Target, a bacterial toxin (possibly one domain of it): MAVKILDSAKKHGIHEKDIIYVIEHAIEVIEIAENPQKLLYIGFDRSLRTLEVITVLKSNEEEIVIHAMKATKKVIKILKELQNG

Starting nanobody, with each chain numbered sequentially: QVQLVESGGGLVQAGGTLKLSCAASGSISSMNSLAWYRQAPGKQRELVASIIGESFTRYADSVKGRFTISKDNAENTLYLRMNSLKPEDTAVYYCKASRLRDGTYSIYWGQGTQVTVSS

In silico complex, binder last:
Amino acid sequence: MAVKILDSAKKHGIHEKDIIYVIEHAIEVIEIAENPQKLLYIGFDRSLRTLEVITVLKSNEEEIVIHAMKATKKVIKILKELQNG
Amino acid sequence: QVQLVESGGGLVQAGGTLKLSCAASGSISSMNSLAWYRQAPGKQRELVASIIGESFTRYADSVKGRFTISKDNAENTLYLRMNSLKPEDTAVYYCKASRLRDGTYSIYWGQGTQVTVSS
Repeated sequence: MAVKILDSAKKHGIHEKDIIYVIEHAIEVIEIAENPQKLLYIGFDRSLRTLEVITVLKSNEEEIVIHAMKATKKVIKILKELQNG
Repeated sequence: QVQLVESGGGLVQAGGTLKLSCAASGSISSMNSLAWYRQAPGKQRELVASIIGESFTRYADSVKGRFTISKDNAENTLYLRMNSLKPEDTAVYYCKASRLRDGTYSIYWGQGTQVTVSS
């Protein structure tokens, strides 16, 4: 799977290395839209920040990161349910 | 409200194969993600493999090439085929289904099935 990161996805100051780390080590991945398929990745970066990363699947082999930031309260709640459940 | 019941765990020698099943009481075709997690003693629960949407699969690095996740929508069953098992795969394996519909996030967990890999 080839991963491309749009410049607009970096506007919240999350470095590409941290984005890729979260995609590779996500605690949870959720489909949030279809056609095109949109994925929400939730995980920790190497500095233990909780990140949310959103991608669009252009094809079976190409994934484009459109958004990356520190996780919102809604996303942190999801992560807590997974860890405590 | 969906119930998930795992089966197929057990004791197996290193190098062996197991197939886990997770039977759902409702439709799995409507789920945004389906996954297997595992938890070894003294460790946090970790993602093993997932199907996101209909066909996008992900695997933890530690299981790539050895484990295969699959599902059968008609039977409402999620599977994990585990080949080339290692002692470090010893854990309780949990089935999870999640749905995000109209802003509502729902998570369903199974009770877990024990997998023990002896050296």

Every structure and outcome described here is a computational prediction rather than a measurement.

## Candidate 1

The nanobody's N32, in CDR1, hydrogen-bonds to the backbone of target E31. Its I52, in CDR2, packs against target V29, I30, E31 and L39 and makes a backbone hydrogen bond to Q37. The mutations are N to Y at position 32 and I to L at position 52.

The calculation disfavors the pair and finds no reliable binding mode. The ring may crowd the target strand, but the two effects cannot be separated.

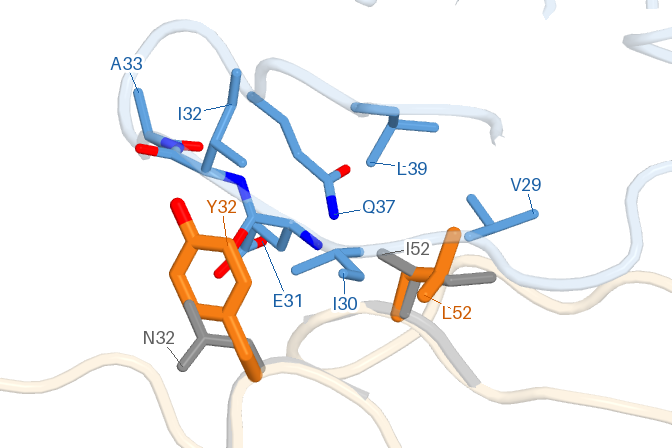
N to Y at 32 and I to L at 52, overlaid on the incumbent's pose near target V29, E31 and L39, with old side chains gray, new ones orange and target residues blue. In every panel, a dashed line is a polar contact in that particular model; some don't hold up in repeat predictions, and the text doesn't count them.

## Candidate 2

Y105 in CDR3 hydrogen-bonds to target E28 and rests on I30 and I78. The mutation is Y to Q at position 105.

It is disfavored, and the docking becomes uncertain. Glutamine can donate a hydrogen bond, but probably cannot cover the two isoleucines as a ring does.

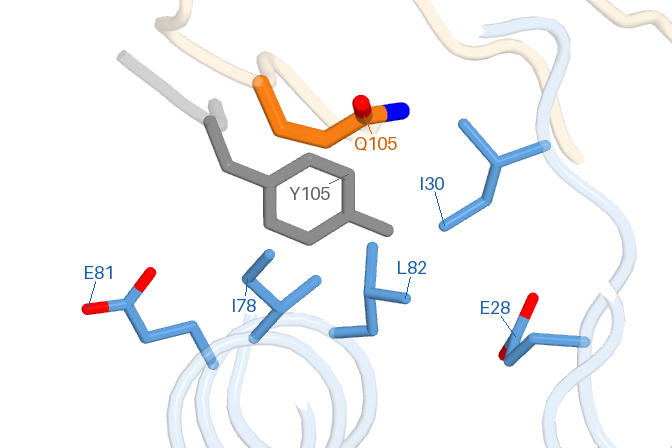
Y to Q at 105, with target E28, I30 and I78.

## Candidate 3

E to D at position 54 shortens a CDR2 residue that grazes target E31. Y to W at position 105 enlarges the ring beside target E28, I30 and I78.

The combination is disfavored and has no dependable pose. Tryptophan lacks tyrosine's hydroxyl and may fit poorly, though the aspartate could also be responsible.

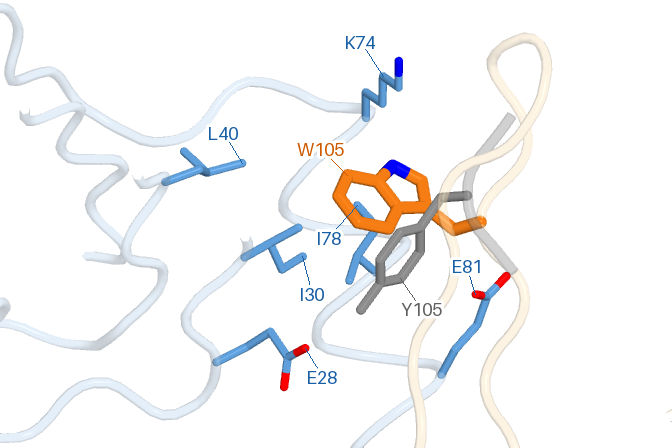
Y to W at 105, with target E28, I30 and I78.

## Candidate 4

R58 in CDR2 hydrogen-bonds to the backbone of target I23 and lies against V29 and Y41. Here the mutation is R to M at position 58.

The calculation disfavors it, leaving the complex ill defined. Methionine keeps a long, flexible chain, so the missing charge and hydrogen-bond donors are the likely cost.

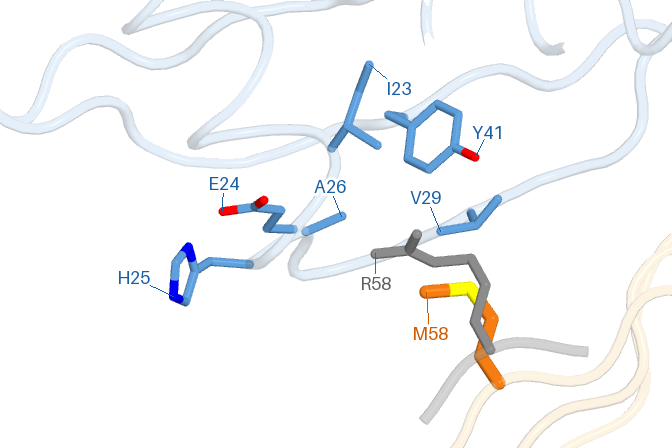
R to M at 58, with target I23, V29 and Y41.

## Candidate 5

N to V at position 32 replaces the amide that bonds to the backbone of target E31.

This candidate is disfavored, with no trustworthy placement. A branched, nonpolar side chain may sit badly against the polar edge of a strand.

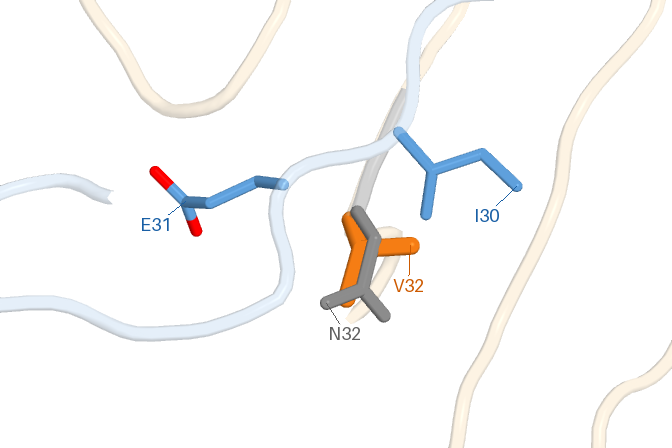
N to V at 32, overlaid on the incumbent's pose beside target I30 and E31.

## Candidate 6

G53 in CDR2 only brushes target E31 and Q37. The mutation is G to Y at position 53.

The result is disfavored, and no clear pose emerges. Light contact need not mean spare room, and the loop may be unable to accommodate a side chain here.

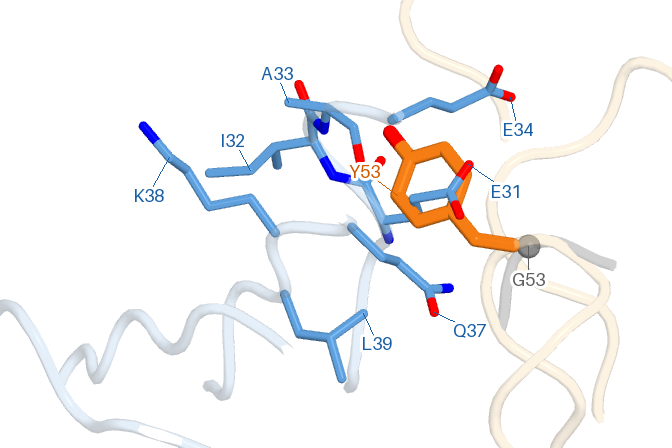
G to Y at 53, overlaid on the incumbent's pose near target E31 and Q37.

## Candidate 7

G to Y at position 53, beside target E31 and Q37, is joined by I to M at position 107, where the CDR3 isoleucine packs against target L82.

Together they are disfavored, without a credible docking. The tyrosine has this effect alone, so little is learned about methionine.

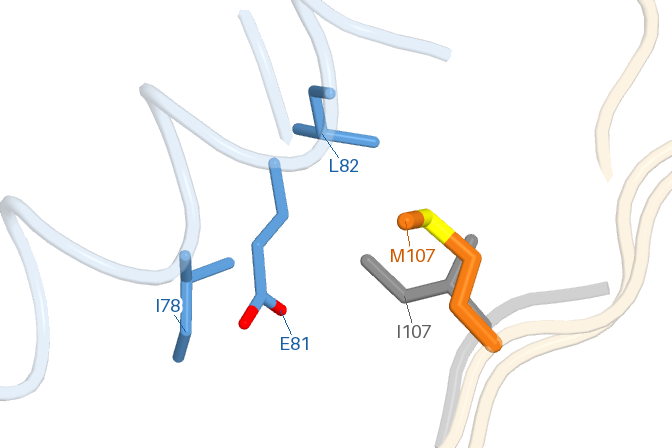
I to M at 107, with target I78, E81 and L82.

## Candidate 8

G to A at position 53 adds just a methyl group where glycine skims target E31 and Q37.

Even this is disfavored by the calculation, and the pose is unresolved. The site may be very tight, or the loop may need backbone angles that only glycine adopts easily.

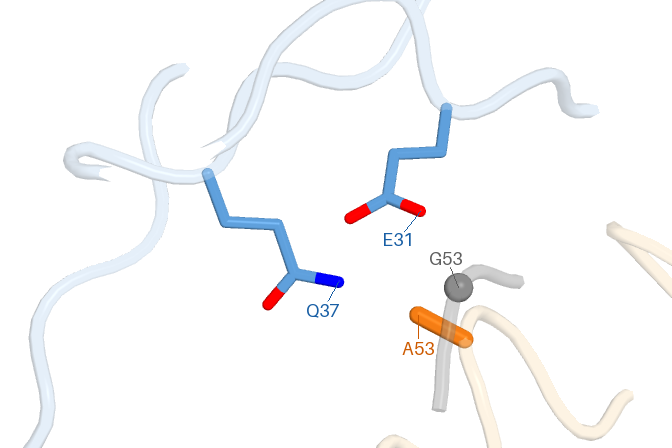
G to A at 53, with target E31 and Q37.

## Candidate 9

S33 in CDR1 lightly touches target E28 and V29, as G53 does target E31 and Q37. The mutations are S to M at position 33 and G to H at position 53.

The calculation disfavors them and cannot place the nanobody with confidence. Losing the glycine may suffice to explain this, leaving methionine's role open.

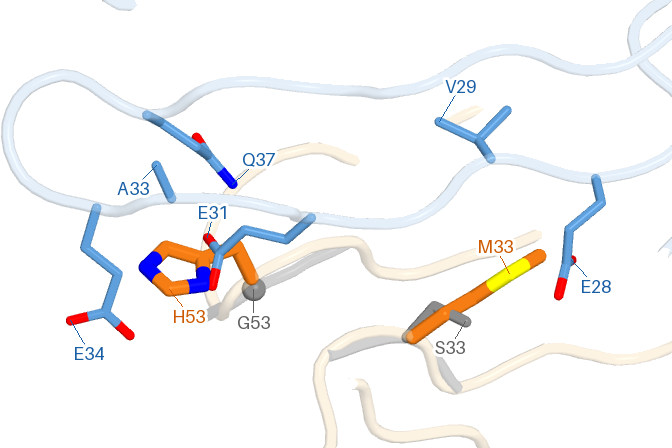
S to M at 33 and G to H at 53, overlaid on the incumbent's pose near target E28, V29, E31 and Q37.

## Candidate 10

R to M at position 58 removes the hydrogen-bond donor facing target I23. Y to L at position 105 removes the one facing target E28, along with the ring on I30 and I78.

This pair is disfavored and yields no settled complex. Hydrophobic packing alone seems insufficient, although leucine cannot be judged beside an already disfavored methionine. The starting design remains the incumbent.

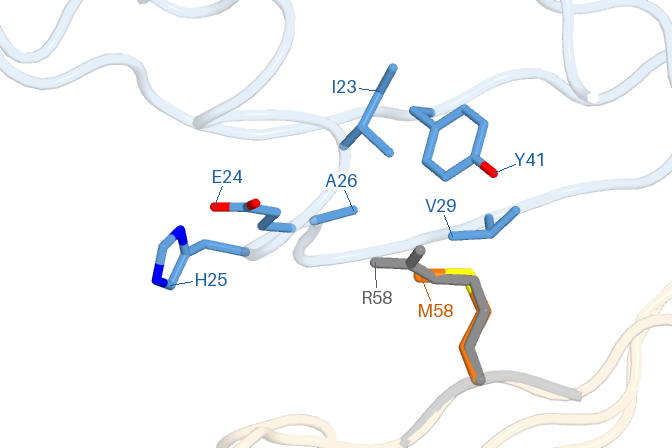
R to M at 58, overlaid on the incumbent's pose near target I23, V29 and Y41.

## Candidate 11

N to S at position 32 puts a smaller polar residue in place of the asparagine bonded to the backbone of target E31.

The calculation strongly favors it, and it becomes the incumbent. S32 packs against target I30 and pairs with E31 backbone to backbone. Nanobody S33 gains a hydrogen bond to the backbone of target V29, while nanobody L100 and Y105 reach target I78 and E81, respectively. R58 loses its packing on target Y41. Serine probably lets CDR1 settle closer to the strand, where valine or tyrosine would obstruct it.

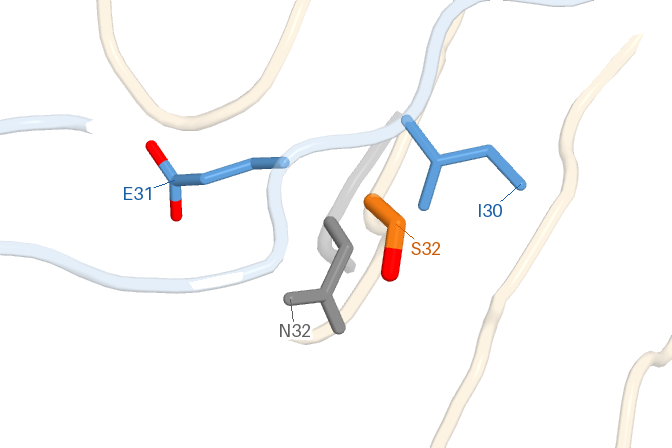
N to S at 32, with target I30 and E31.

## Candidate 12

E54 grazes target E31 and Q37, and S98 in CDR3 hydrogen-bonds to target E28. The mutations are E to Q at position 54 and S to G at position 98.

The calculation has no real preference, so the incumbent stays. Q54 still brushes target E31, G98 makes no lasting contact, and nanobody S32, L100 and Y105 lose their newly gained packing. The contacts do not explain why these losses cost so little.

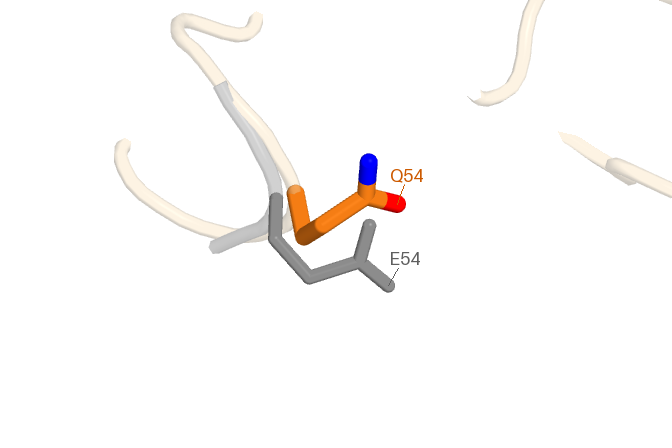
E to Q at 54, with no target residue near enough to be drawn.

## Candidate 13

R99 in CDR3 has no persistent target contact, while I107 packs against target L82. The mutations are R to Y at position 99 and I to P at position 107.

Strongly favored by the calculation, both pass into the new incumbent. Y99 just reaches target I30, and P107 lies against E81 and L82. Nanobody S33 now packs on target I30, while Y37 and R58 gain hydrogen bonds to the target's I27 backbone and Y41, respectively. L100 leaves target I78. Proline may stiffen CDR3 against the helix, but neither mutation can be credited alone.

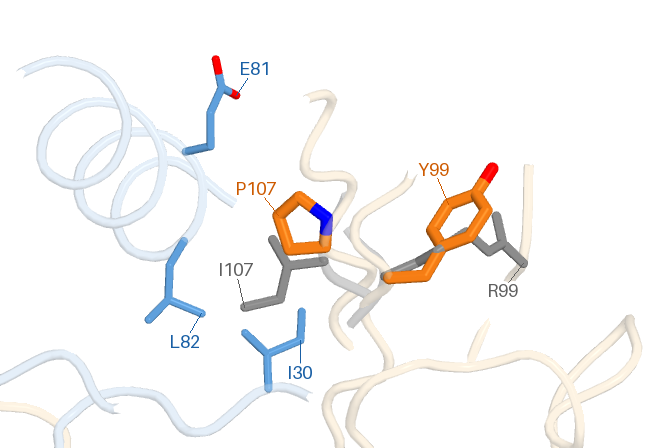
R to Y at 99 and I to P at 107, with target I30, E81 and L82.

## Candidate 14

S33 bonds to the backbone of target V29 and packs on I30, and P107 rests on target E81 and L82. The mutations are S to F at position 33 and P to M at position 107.

They are heavily disfavored, and the defined pose disappears. Phenylalanine may push CDR1 off the strand, or methionine may loosen CDR3.

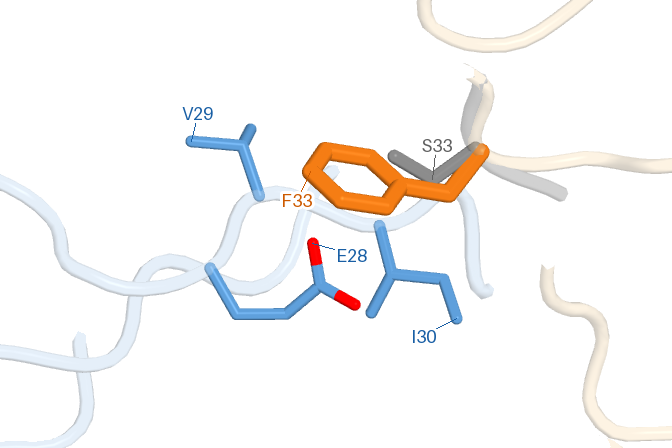
S to F at 33, overlaid on the incumbent's pose near target E28, V29 and I30.

## Candidate 15

F56 in CDR2 packs against target M1, L39 and L57. F to Y at position 56 adds a hydroxyl.

The mutation is neither favored nor disfavored, and is not kept. Y56 preserves the packing and hydrogen-bonds to target E63. That bond may merely repay the cost of displacing water from the two polar groups.

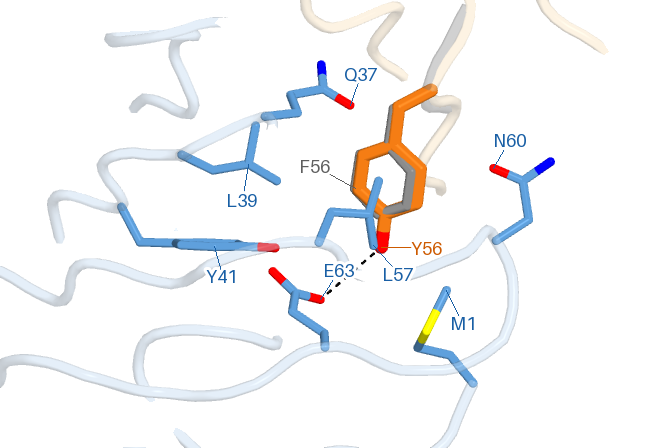
F to Y at 56, with target M1, L39, L57 and E63.

## Candidate 16

R58 now hydrogen-bonds to the target's I23 backbone and Y41, packs on that tyrosine, and forms a salt bridge with target E63. The mutation is R to W at position 58.

The calculation strongly disfavors it, and no convincing pose remains. Like methionine, tryptophan is uncharged and probably cannot sustain this polar network.

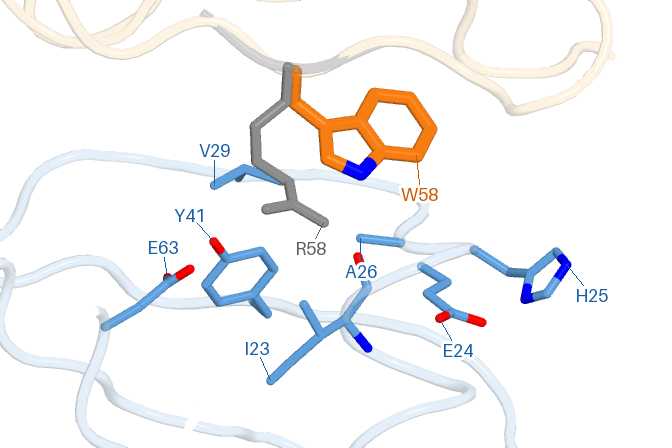
R to W at 58, overlaid on the incumbent's pose near target I23, Y41 and E63.

## Candidate 17

I to V at position 52 trims the residue that packs against target V29, I30, E31 and L39 and bonds through its backbone to Q37.

The calculation is indifferent, and the incumbent stands. V52 keeps all these contacts, suggesting that isoleucine's extra carbon adds little.

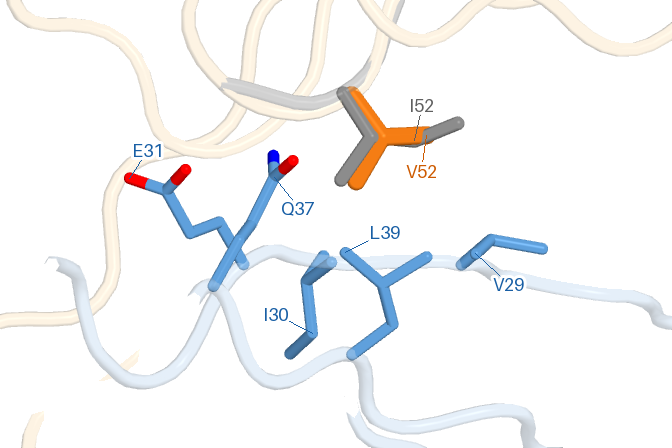
I to V at 52, with target V29, I30, E31, Q37 and L39.

## What the predictions favor

The best design is candidate 13, which carries S32, Y99 and P107. It is strongly favored over the start and has a confidently predicted interface.

Final sequence: QVQLVESGGGLVQAGGTLKLSCAASGSISSMSSLAWYRQAPGKQRELVASIIGESFTRYADSVKGRFTISKDNAENTLYLRMNSLKPEDTAVYYCKASYLRDGTYSPYWGQGTQVTVSS

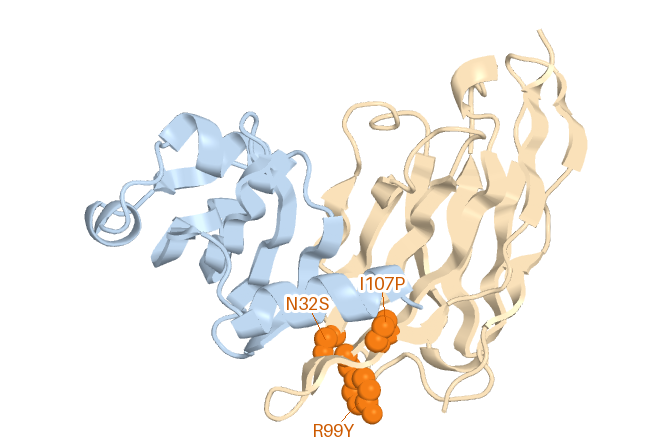
The final complex, with the target pale blue, the nanobody pale orange and the side chains that differ from the start as orange spheres.

Along the target strand from I27 to E31, the predictions favor small polar residues at nanobody positions 32 and 33 that allow hydrogen bonds to the backbone. Near target L39, position 52 accepts isoleucine or valine, and position 56 phenylalanine or tyrosine.

The target's acidic residues are met by donors: nanobody R58 at E63, and K96, S98 and Y105 at E28, though S98 appears dispensable. Nanobody Y105, P107 and W109 cover the target helix around I78, E81 and L82, with P107 favored in combination with Y99.

The predictions argue against replacing nanobody G53, putting nonpolar or bulky residues at 32, and giving up the charge at 58 or the tyrosine at 105. Large residues at 33 are also suspect, though they appear only alongside other mutations.